# Changes to a nanobody against a HotDog ACOT-type domain-containing protein

The target, a HotDog ACOT-type domain-containing protein: MDLKNMGEPKIKIVAMPRDTNPAGNIFGGWILAQIDKAGAVAAREVAPIRVVTISFKEVIFKEPVFVGDLVSCYAKIIGVGKTSIRVKVDVIVQRLNEDNKVVKIPVTSAEVTYVSVDRAGNKRVIDEDLKKLCGF

The starting nanobody, numbered sequentially rather than by an antibody scheme: QVKLQQSGGGLVQPGGSLRLSCAASESISKFIQYGWYRQAPGNQRELVATINSRDITYYADSVKGRFTISRDNAKNTVYLQMNNLEPGDTAVYYCNLQKGSKSGKAYSYWGQGTQVTVSS

Co-folded model of the target and the binder:
């Protein structure tokens, strides 16, 4: 993972004690919720009215997340169909290491699929001009 | 390998107090999160209290105002002061300390557990 070229995160949030599991780590479901939010924000570049989450794919939990970690979710569109948007989300945490220096650690990645919908929730064909602006 | 030695539990009447201690085999100043969990028979382990390296605390709703977590870096010890104890506080209490390695990889260490029994 190339941390230098990720741009600005779509979500940046501190993990809180209320979201821990019995092993003392942040619950994976909480992390998935942040991934979904980040992916939806990115998908709005080509689906500005509304999106609906369809699926998560290839979810990889690489490292545990601790209470107090600063969680950053980076989301990038990787494919655009007629009404669908595929988004790659990478989750990086900032944590103090044993020398009291802040380090960045990749902890989770996923691909999320969204569908573009109108205000009524019906599928909406994605604007060709918006596709071109995003390189599709 | 960090070892955590717990002490201070026991039998107490409702309304009483106990102080749990968790002594580490190395300096606790290098850890980023310090916590107490408890497990009653038939239940999953649950979070009781945490304190971080900036002394920001968190308490489960069931213990707010009655329990106080603290740490003493000079003694390499984490404490849980438990006041006004109730039968529902009966459980095995575990301390948990978490640190990042030099690369930031997560390490978590658990004490052996200490029984707290509040007689009804």
């Amino acid at each position: 993972m190339d941390l230098k070229n990720m741009g600005e995160p779509k979500i940046k949030i501190v993990a809180m004690p209320r979201d821990t599991n019995p092993a003392g780590n942040i619950f994976g479901g909480w992390i998935l919720a942040q991934i979904d939010k980040a992916g939806a924000v990115a998908a709005r570049e080509v689906a500005p009215i509304r999106v609906v989450t369809i699926s998560f794919k290839e979810v990889i939990f690489k490292e545990p997340v601790f209470v107090g970690d600063l969680v950053s979710c980076y989301a990038k569109i990787i494919g655009v169909g007629k009404t669908s948007i595929r988004v790659k989300v990478d989750v990086i945490v900032q944590r103090l290491n044993e020398d009291n220096k802040v380090v960045k650690i990749p902890v989770t990645s996923a691909e999320v699929t969204y569908v573009s919908v109108d205000r009524a929730g019906n599928k909406r064909v994605i604007d060709e001009d918006l596709k071109k602006l995003c390189g599709f | 390998q960090v070892k955590l030695q717990q002490s201070g539990g026991g039998l107490v009447q409702p309304g009483g107090s106990l102080r749990l201690s968790c002594a580490a085999s190395e300096s606790i100043s290098k850890f980023i999160q310090y916590g107490w969990y408890r497990q009653a028979p038939g239940n999953q382990r649950e979070l009781v209290a945490t304190i971080n390296s900036r002394d920001i605390t968190y308490y489960a709703d069931s213990v707010k105002g009655r329990f106080t977590i603290s740490r003493d870096n000079a003694k390499n010890t984490v404490y849980l002061q438990m006041n006004n104890l109730e039968p529902g506080d009966t459980a095995v209490y575990y301390c948990n300390l978490q640190k990042g390695s030099k690369s930031g990889k997560a390490y978590s260490y658990w004490g052996q557990g200490t029984q707290v029994t509040v007689s009804s």

Every structure and outcome here was predicted by a model, and none was tested experimentally.

1. With the binder's Gly104 changed to Gln, predicted binding was far worse than for the starting design, which remained the baseline. Gly104, in CDR3, had made a backbone hydrogen bond to the target's Arg95. The variant could not be placed reliably on the target, so there were no new contacts to interpret. Glycine fits tight spaces and adopts backbone angles that other residues resist, and either property may have mattered.

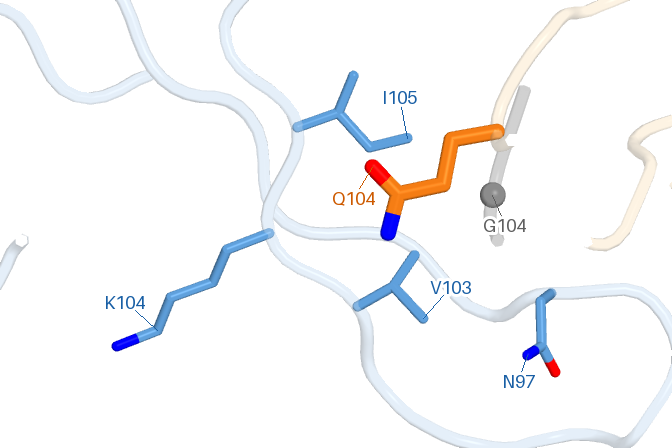
Gly104 to Gln, with the old residue in gray, the new one in orange, and the target's Asn97, Val103, Lys104 and Ile105 in blue. Here and below, any dashes link polar atoms that lie close in one sampled model; the text counts only contacts that most of the models share.

2. Changing Asn52 to Tyr yielded a tighter predicted binder. This CDR2 asparagine had no consistent contact with the target, whereas the tyrosine lay against the target's Pro17, Val67 and Gly68. A broad ring probably covered this largely nonpolar patch better than a short amide could. Elsewhere, binder Thr50 reached target Pro17, and binder Lys105 formed a salt bridge with target Glu63. Binder Ile32 left the target's Phe66 and Arg95, and binder Gly100 lost its backbone hydrogen bond with target Glu98. Tyr52 became part of the baseline.

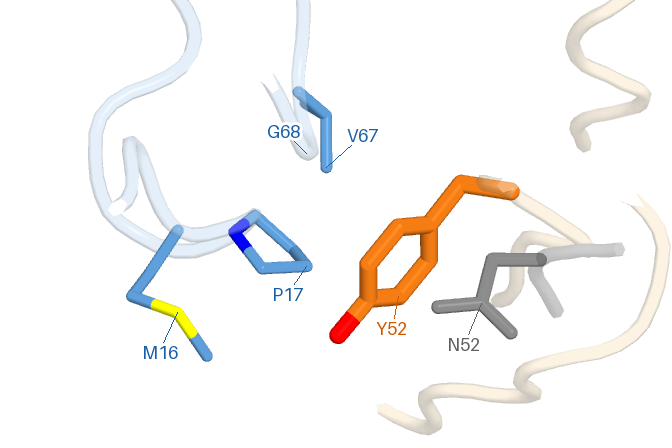
Asn52 to Tyr, beside the target's Met16, Pro17, Val67 and Gly68.

3. For the Ser53 to Phe variant, expected binding was about on par with the baseline's. The CDR2 serine had only grazed the target's Gly68, while the phenylalanine rested against both Gly68 and Val14. Added nonpolar contact was therefore no guarantee of improvement, even next door to Tyr52. Ser53 was kept.

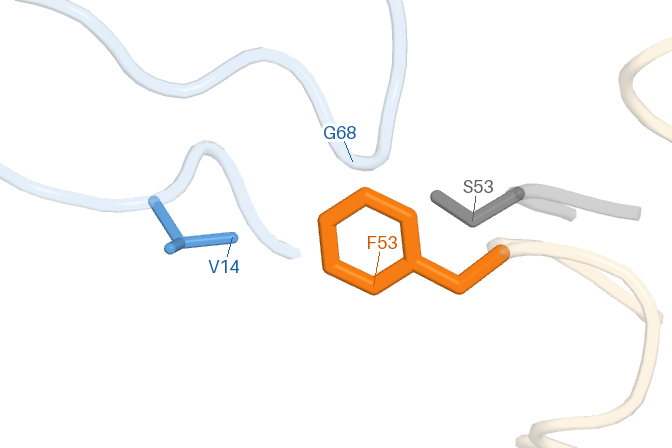
Ser53 to Phe, with the target's Val14 and Gly68.

4. The Gly104 to Ile form was predicted to grip the target far less tightly. Isoleucine made contact with the target's Glu63 and Ile105, but the backbone hydrogen bond to target Arg95 disappeared. Its CDR3 neighbors Ser101 and Lys102 lost their backbone hydrogen bonds to the target's Glu98 and Asn97, and the binder's Lys105 lost its salt bridge. Since both a polar and a nonpolar replacement had fared badly, the loop probably needed glycine's small size or flexibility. Gly104 stayed.

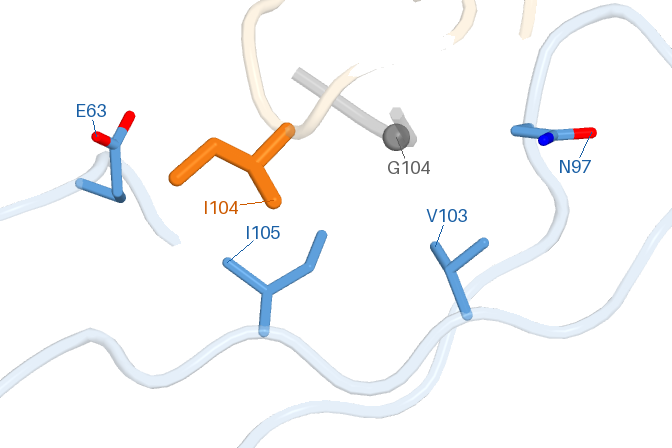
Gly104 to Ile, among the target's Glu63, Asn97, Val103 and Ile105.

5. The Arg54 to Glu variant was predicted to lose a great deal of affinity. From CDR2, the arginine had leaned on the target's Leu96 and hydrogen bonded to its Asn100. No dependable bound arrangement emerged for the variant. One plausible cause was the negative charge brought near the target's acidic Glu98 and Asp99, although glutamate is also shorter and lacks arginine's hydrogen bond donors. The change was dropped.

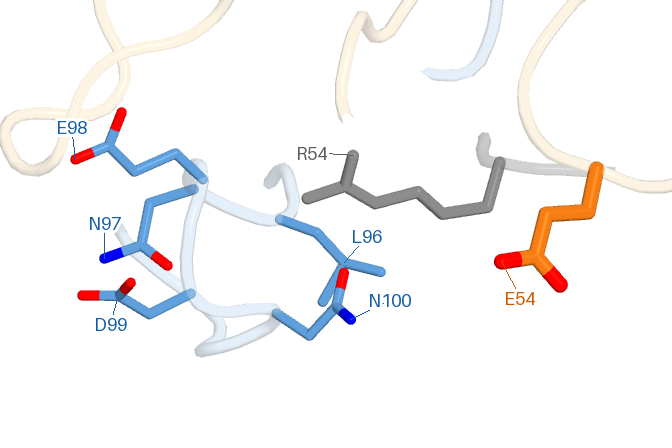
Arg54 to Glu, alongside the target segment from Leu96 to Asn100.

6. Changing Ser108 to Gln appeared to improve binding in the model. The CDR3 serine had scarcely reached the target's Ala23. Glutamine hydrogen bonded to that residue's backbone, lay against target Gly24 and made another hydrogen bond to target Asn25. Its extra length probably carried a polar group across a gap that serine could not span, and an amide suits such a loop because it can both donate and accept hydrogen bonds. Gln108 joined Tyr52 in the baseline.

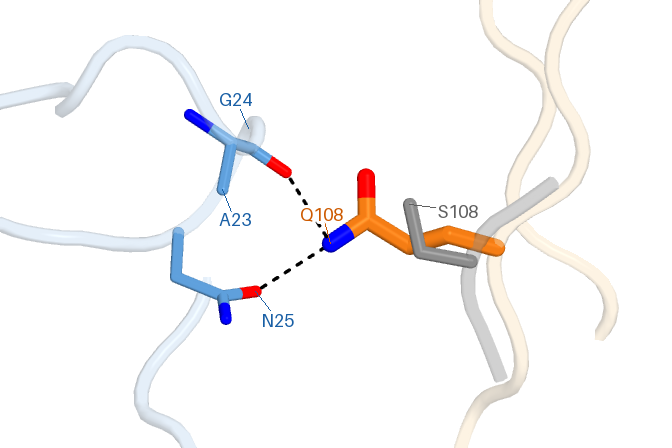
Ser108 to Gln, next to the target's Ala23, Gly24 and Asn25.

7. With Tyr58 changed to Val, computed binding was much worse. Both residues touched the target's Pro17 from CDR2, but the surroundings shifted. In the binder's framework, Tyr37 left target Gly24, Arg45 lost a hydrogen bond to the backbone of target Pro22, and Leu47 exchanged its contact with Pro17 for a backbone hydrogen bond with Pro22. Binder Ile32 also returned to target Phe66. A short, branched side chain may have let the nanobody settle differently than the ring did. Tyr58 was retained.

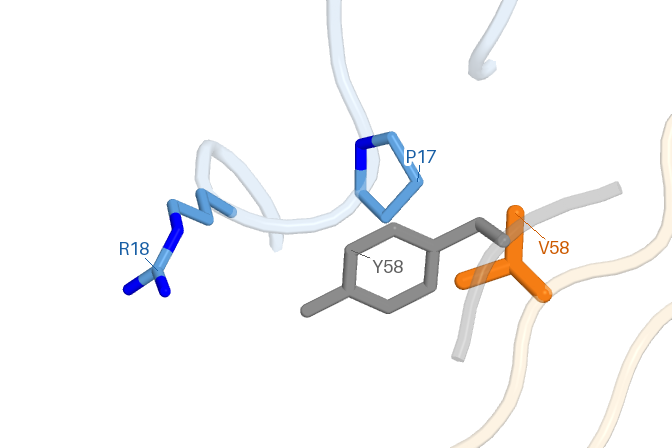
Tyr58 to Val, with the target's Pro17 and Arg18.

8. Changing Ala106 to Ser yielded a binder predicted to be roughly equivalent to the baseline. At this CDR3 position, both side chains sat against the target's Phe66. They are similar in size, and the added hydroxyl seemed to be tolerated without finding a hydrogen bond partner on the target. The baseline kept Ala106.

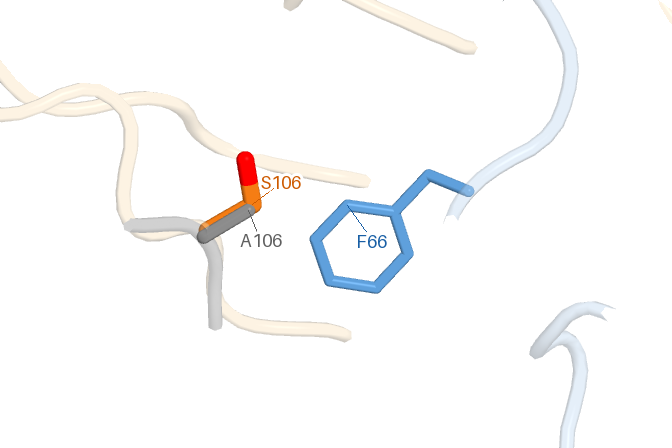
Ala106 to Ser, beside the target's Phe66.

9. For the Gln33 to Asn variant, binding was expected to be stronger than the baseline's. The CDR1 glutamine had only brushed the target's Val67, but asparagine, shorter by one methylene, hydrogen bonded to its backbone. The shorter side chain apparently put the same amide in a more useful place. Binder Ile32 settled against the target's Arg95 and Leu96, and binder Gly100 replaced Ser101 as the backbone partner of target Glu98. The binder gave up the Lys105 salt bridge and the contact between Gln108 and target Gly24. Asn33 was carried forward with Tyr52 and Gln108.

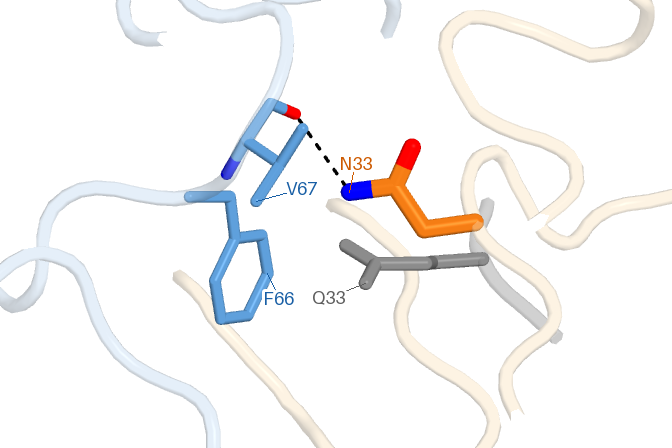
Gln33 to Asn, near the target's Phe66 and Val67.

10. The Ser101 to Lys form gripped the target about as tightly as the baseline in the prediction. Both residues merely skimmed the target's Asn97 and Glu98 from CDR3, although the binder's neighboring Lys102 gained a backbone hydrogen bond to Glu98. The new lysine formed no salt bridge despite the nearby acid, which may explain why its charge brought no benefit. Ser101 remained.

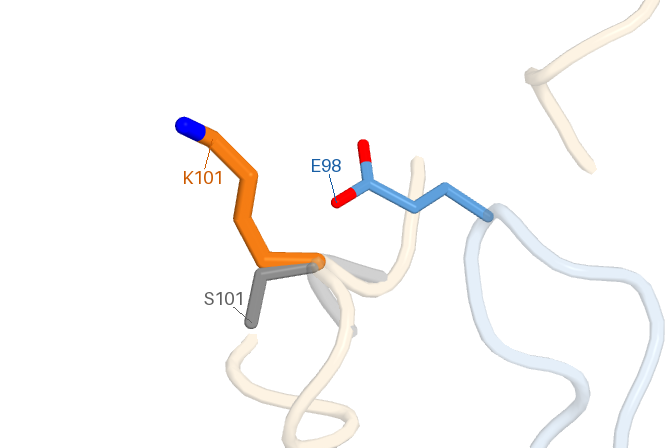
Ser101 to Lys, with the target's Glu98.

11. The Asn33 to Trp variant suffered a large loss of predicted affinity. Tryptophan pressed against the target's Val67 but gave up the hydrogen bond to its backbone. Binder Ile32 moved from the target's Arg95 and Leu96 to its Phe66, and binder Arg45 lost its hydrogen bond to target Pro22. A salt bridge from binder Lys30 to target Asp99 and a backbone hydrogen bond from binder Ser101 to target Glu98 did not compensate. With asparagine ahead of both glutamine and tryptophan, the position seemed to favor a compact polar residue, and Asn33 stayed.

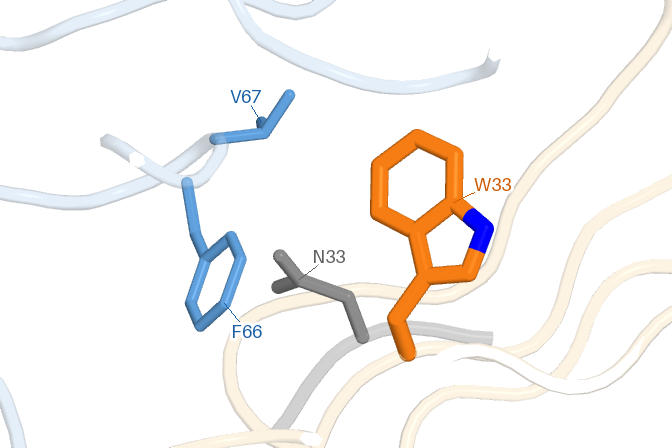
Asn33 to Trp, beside the target's Phe66 and Val67.

12. Changing Tyr52 to Pro appeared to impair modelled binding. Proline still touched the target's Val67 but no longer covered its Pro17 or Gly68. Nearby, binder Arg54 lost its hydrogen bonds to the target's Asn100 and the backbone of Asn97. Binder Asn33 gained packing against Val67, and binder Ser101 a backbone hydrogen bond with target Glu98. The loss of the aromatic ring probably outweighed these gains, and proline's rigid backbone may also have disturbed CDR2. Tyr52 was kept.

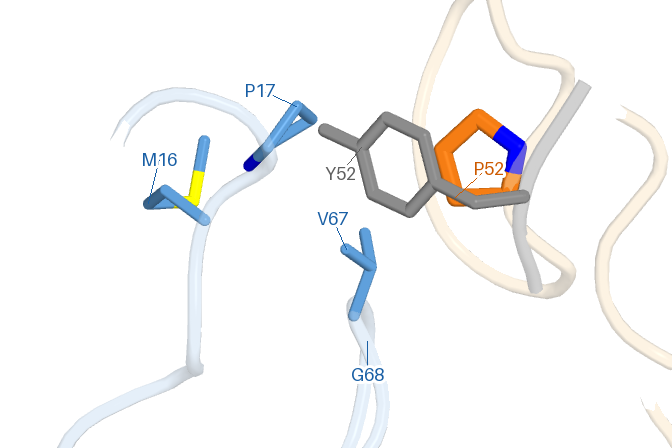
Tyr52 to Pro, with the target's Met16, Pro17, Val67 and Gly68.

13. With Lys30 changed to Gln, predicted binding was essentially unaffected. Either residue made only glancing contact with the target's Glu98, suggesting that this CDR1 position lay at the edge of the interface, where its positive charge contributed little. The baseline retained Lys30.

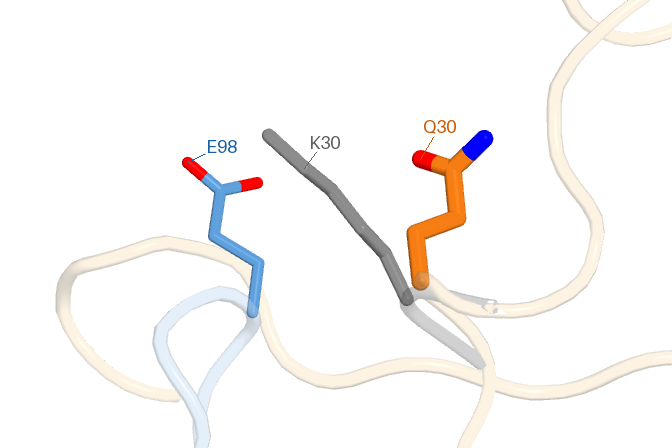
Lys30 to Gln, near the target's Glu98.

14. Changing Tyr58 to Phe yielded a design with about the baseline's computed affinity. Phenylalanine kept the contact with the target's Pro17 and also reached its Arg18. Binder Ser101 gained a backbone hydrogen bond with target Glu98, while binder Arg54 lost its bond to the backbone of target Asn97. Set beside the valine result, this suggested that the ring mattered and the hydroxyl was dispensable. Tyr58 stayed in place.

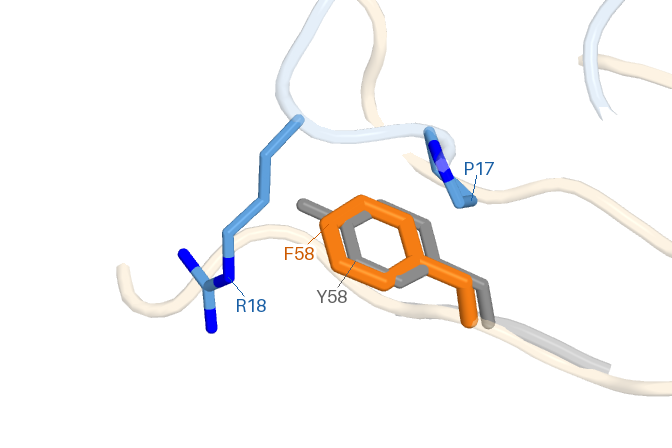
Tyr58 to Phe, alongside the target's Pro17 and Arg18.

15. For the Arg54 to Lys variant, expected binding was close to the baseline's. Lysine preserved the contact with target Leu96 and the hydrogen bond to target Asn100, though not the bond to the backbone of Asn97. Given how poorly glutamate had fared, a long, positively charged hydrogen bond donor seemed to be what suited this acidic loop of the target. Arg54 was kept.

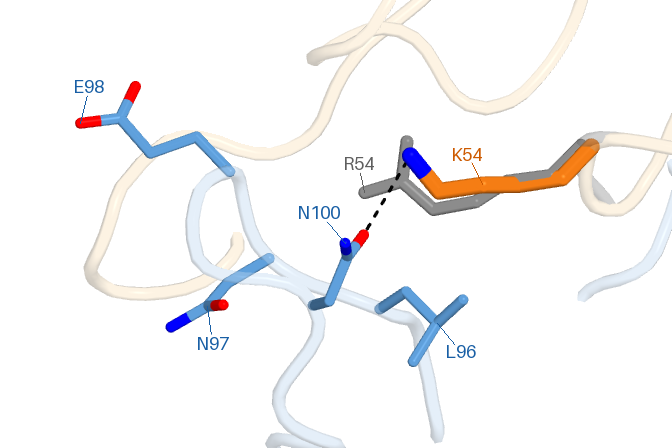
Arg54 to Lys, with the target's Leu96, Asn97, Glu98 and Asn100.

16. The Gly100 to Arg form was predicted to hold the target less tightly. In CDR3, glycine's backbone hydrogen bond with target Glu98 gave way to a salt bridge with target Asp69 and packing against the target's Arg95 and Asn97. This also put the new positive charge close to that of Arg95. Binder Ile32 lost the target's Arg95 and Leu96, and binder Tyr52 lost target Gly68, although binder Ser101 bonded to the Glu98 backbone and binder Gln108 reached target Phe66. Repulsion and crowding may have cost more than the salt bridge returned. Gly100 remained.

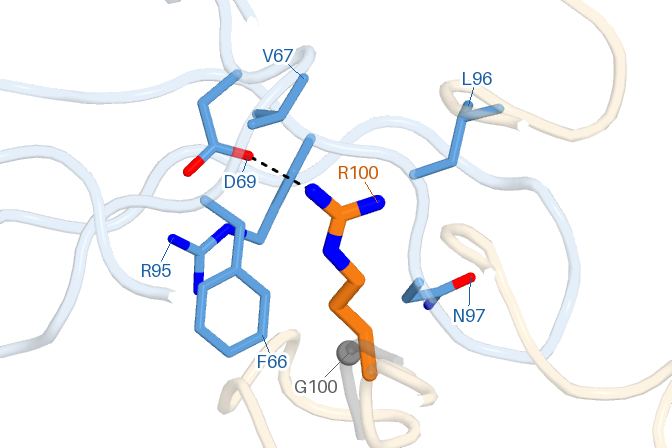
Gly100 to Arg, among the target's Phe66, Val67, Asp69, Arg95, Leu96 and Asn97.

17. Changing Lys30 to Asp appeared to have little effect on predicted binding. Aspartate, like lysine, hardly met the target's Glu98. Elsewhere, binder Ser101 gained a backbone hydrogen bond with Glu98, and binder Arg54 lost its bond to the backbone of target Asn97. Positive, neutral and negative residues had all performed similarly at position 30, consistent with a peripheral role. The change was not adopted.

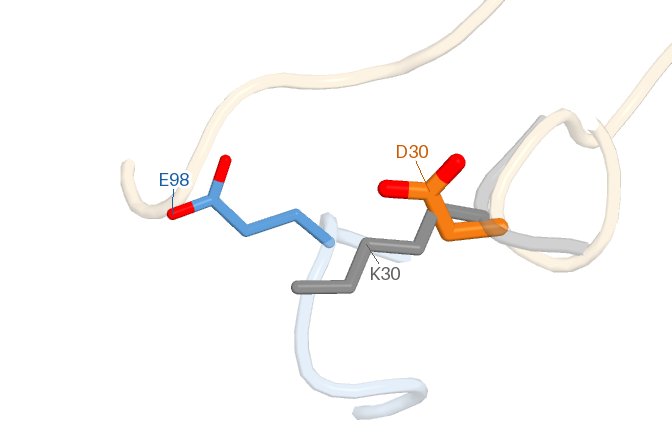
Lys30 to Asp, beside the target's Glu98.

The best design overall was design 9, which combined Asn52 to Tyr, Ser108 to Gln and Gln33 to Asn. It was predicted to bind far better than the starting nanobody, and its interface was modelled with confidence.

Its sequence was: QVKLQQSGGGLVQPGGSLRLSCAASESISKFINYGWYRQAPGNQRELVATIYSRDITYYADSVKGRFTISRDNAKNTVYLQMNNLEPGDTAVYYCNLQKGSKSGKAYQYWGQGTQVTVSS

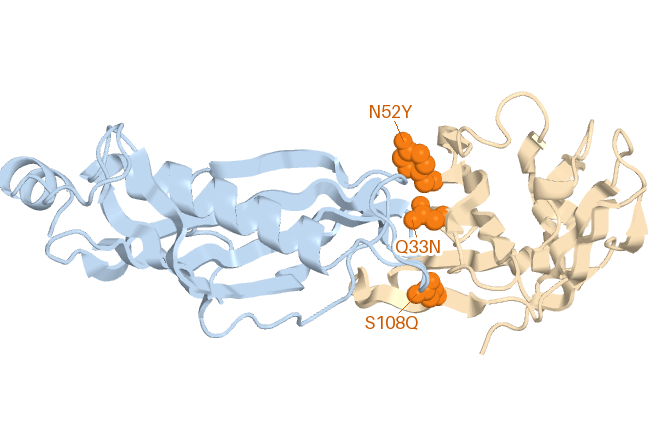
The whole final complex, with the target in pale blue, the binder in pale orange and the side chains that differ from the start as orange spheres.

Against this target, the predictions favored aromatic rings around the target's Pro17: tyrosine at binder position 52, which also covered target Val67 and Gly68, and tyrosine or phenylalanine at 58. They favored amides of suitable length for reaching the target's backbone, with asparagine at 33 for Val67 and glutamine at 108 for Ala23. Binder position 54 did best with arginine or lysine, facing the target segment from Leu96 to Asn100. Along that segment and the adjacent Arg95, the binder's Gly100 and Gly104 made backbone hydrogen bonds and outperformed every replacement tried.

The rest of the modelled interface came from the binder's Ile32, Thr50, Gln98, Lys102 and Ala106, together with its framework residues Tyr37, Gln44, Arg45, Leu47 and Trp110, which met the target loop from Pro17 to Gly24. Of these only Ala106 was varied, and it tolerated serine. The changes at binder positions 30, 53 and 101 made little difference. The predictions argued against replacing either glycine, putting an acid at 54, adding bulk at 33 or removing the aromatic ring at 52 or 58, even when the change brought new contacts of its own.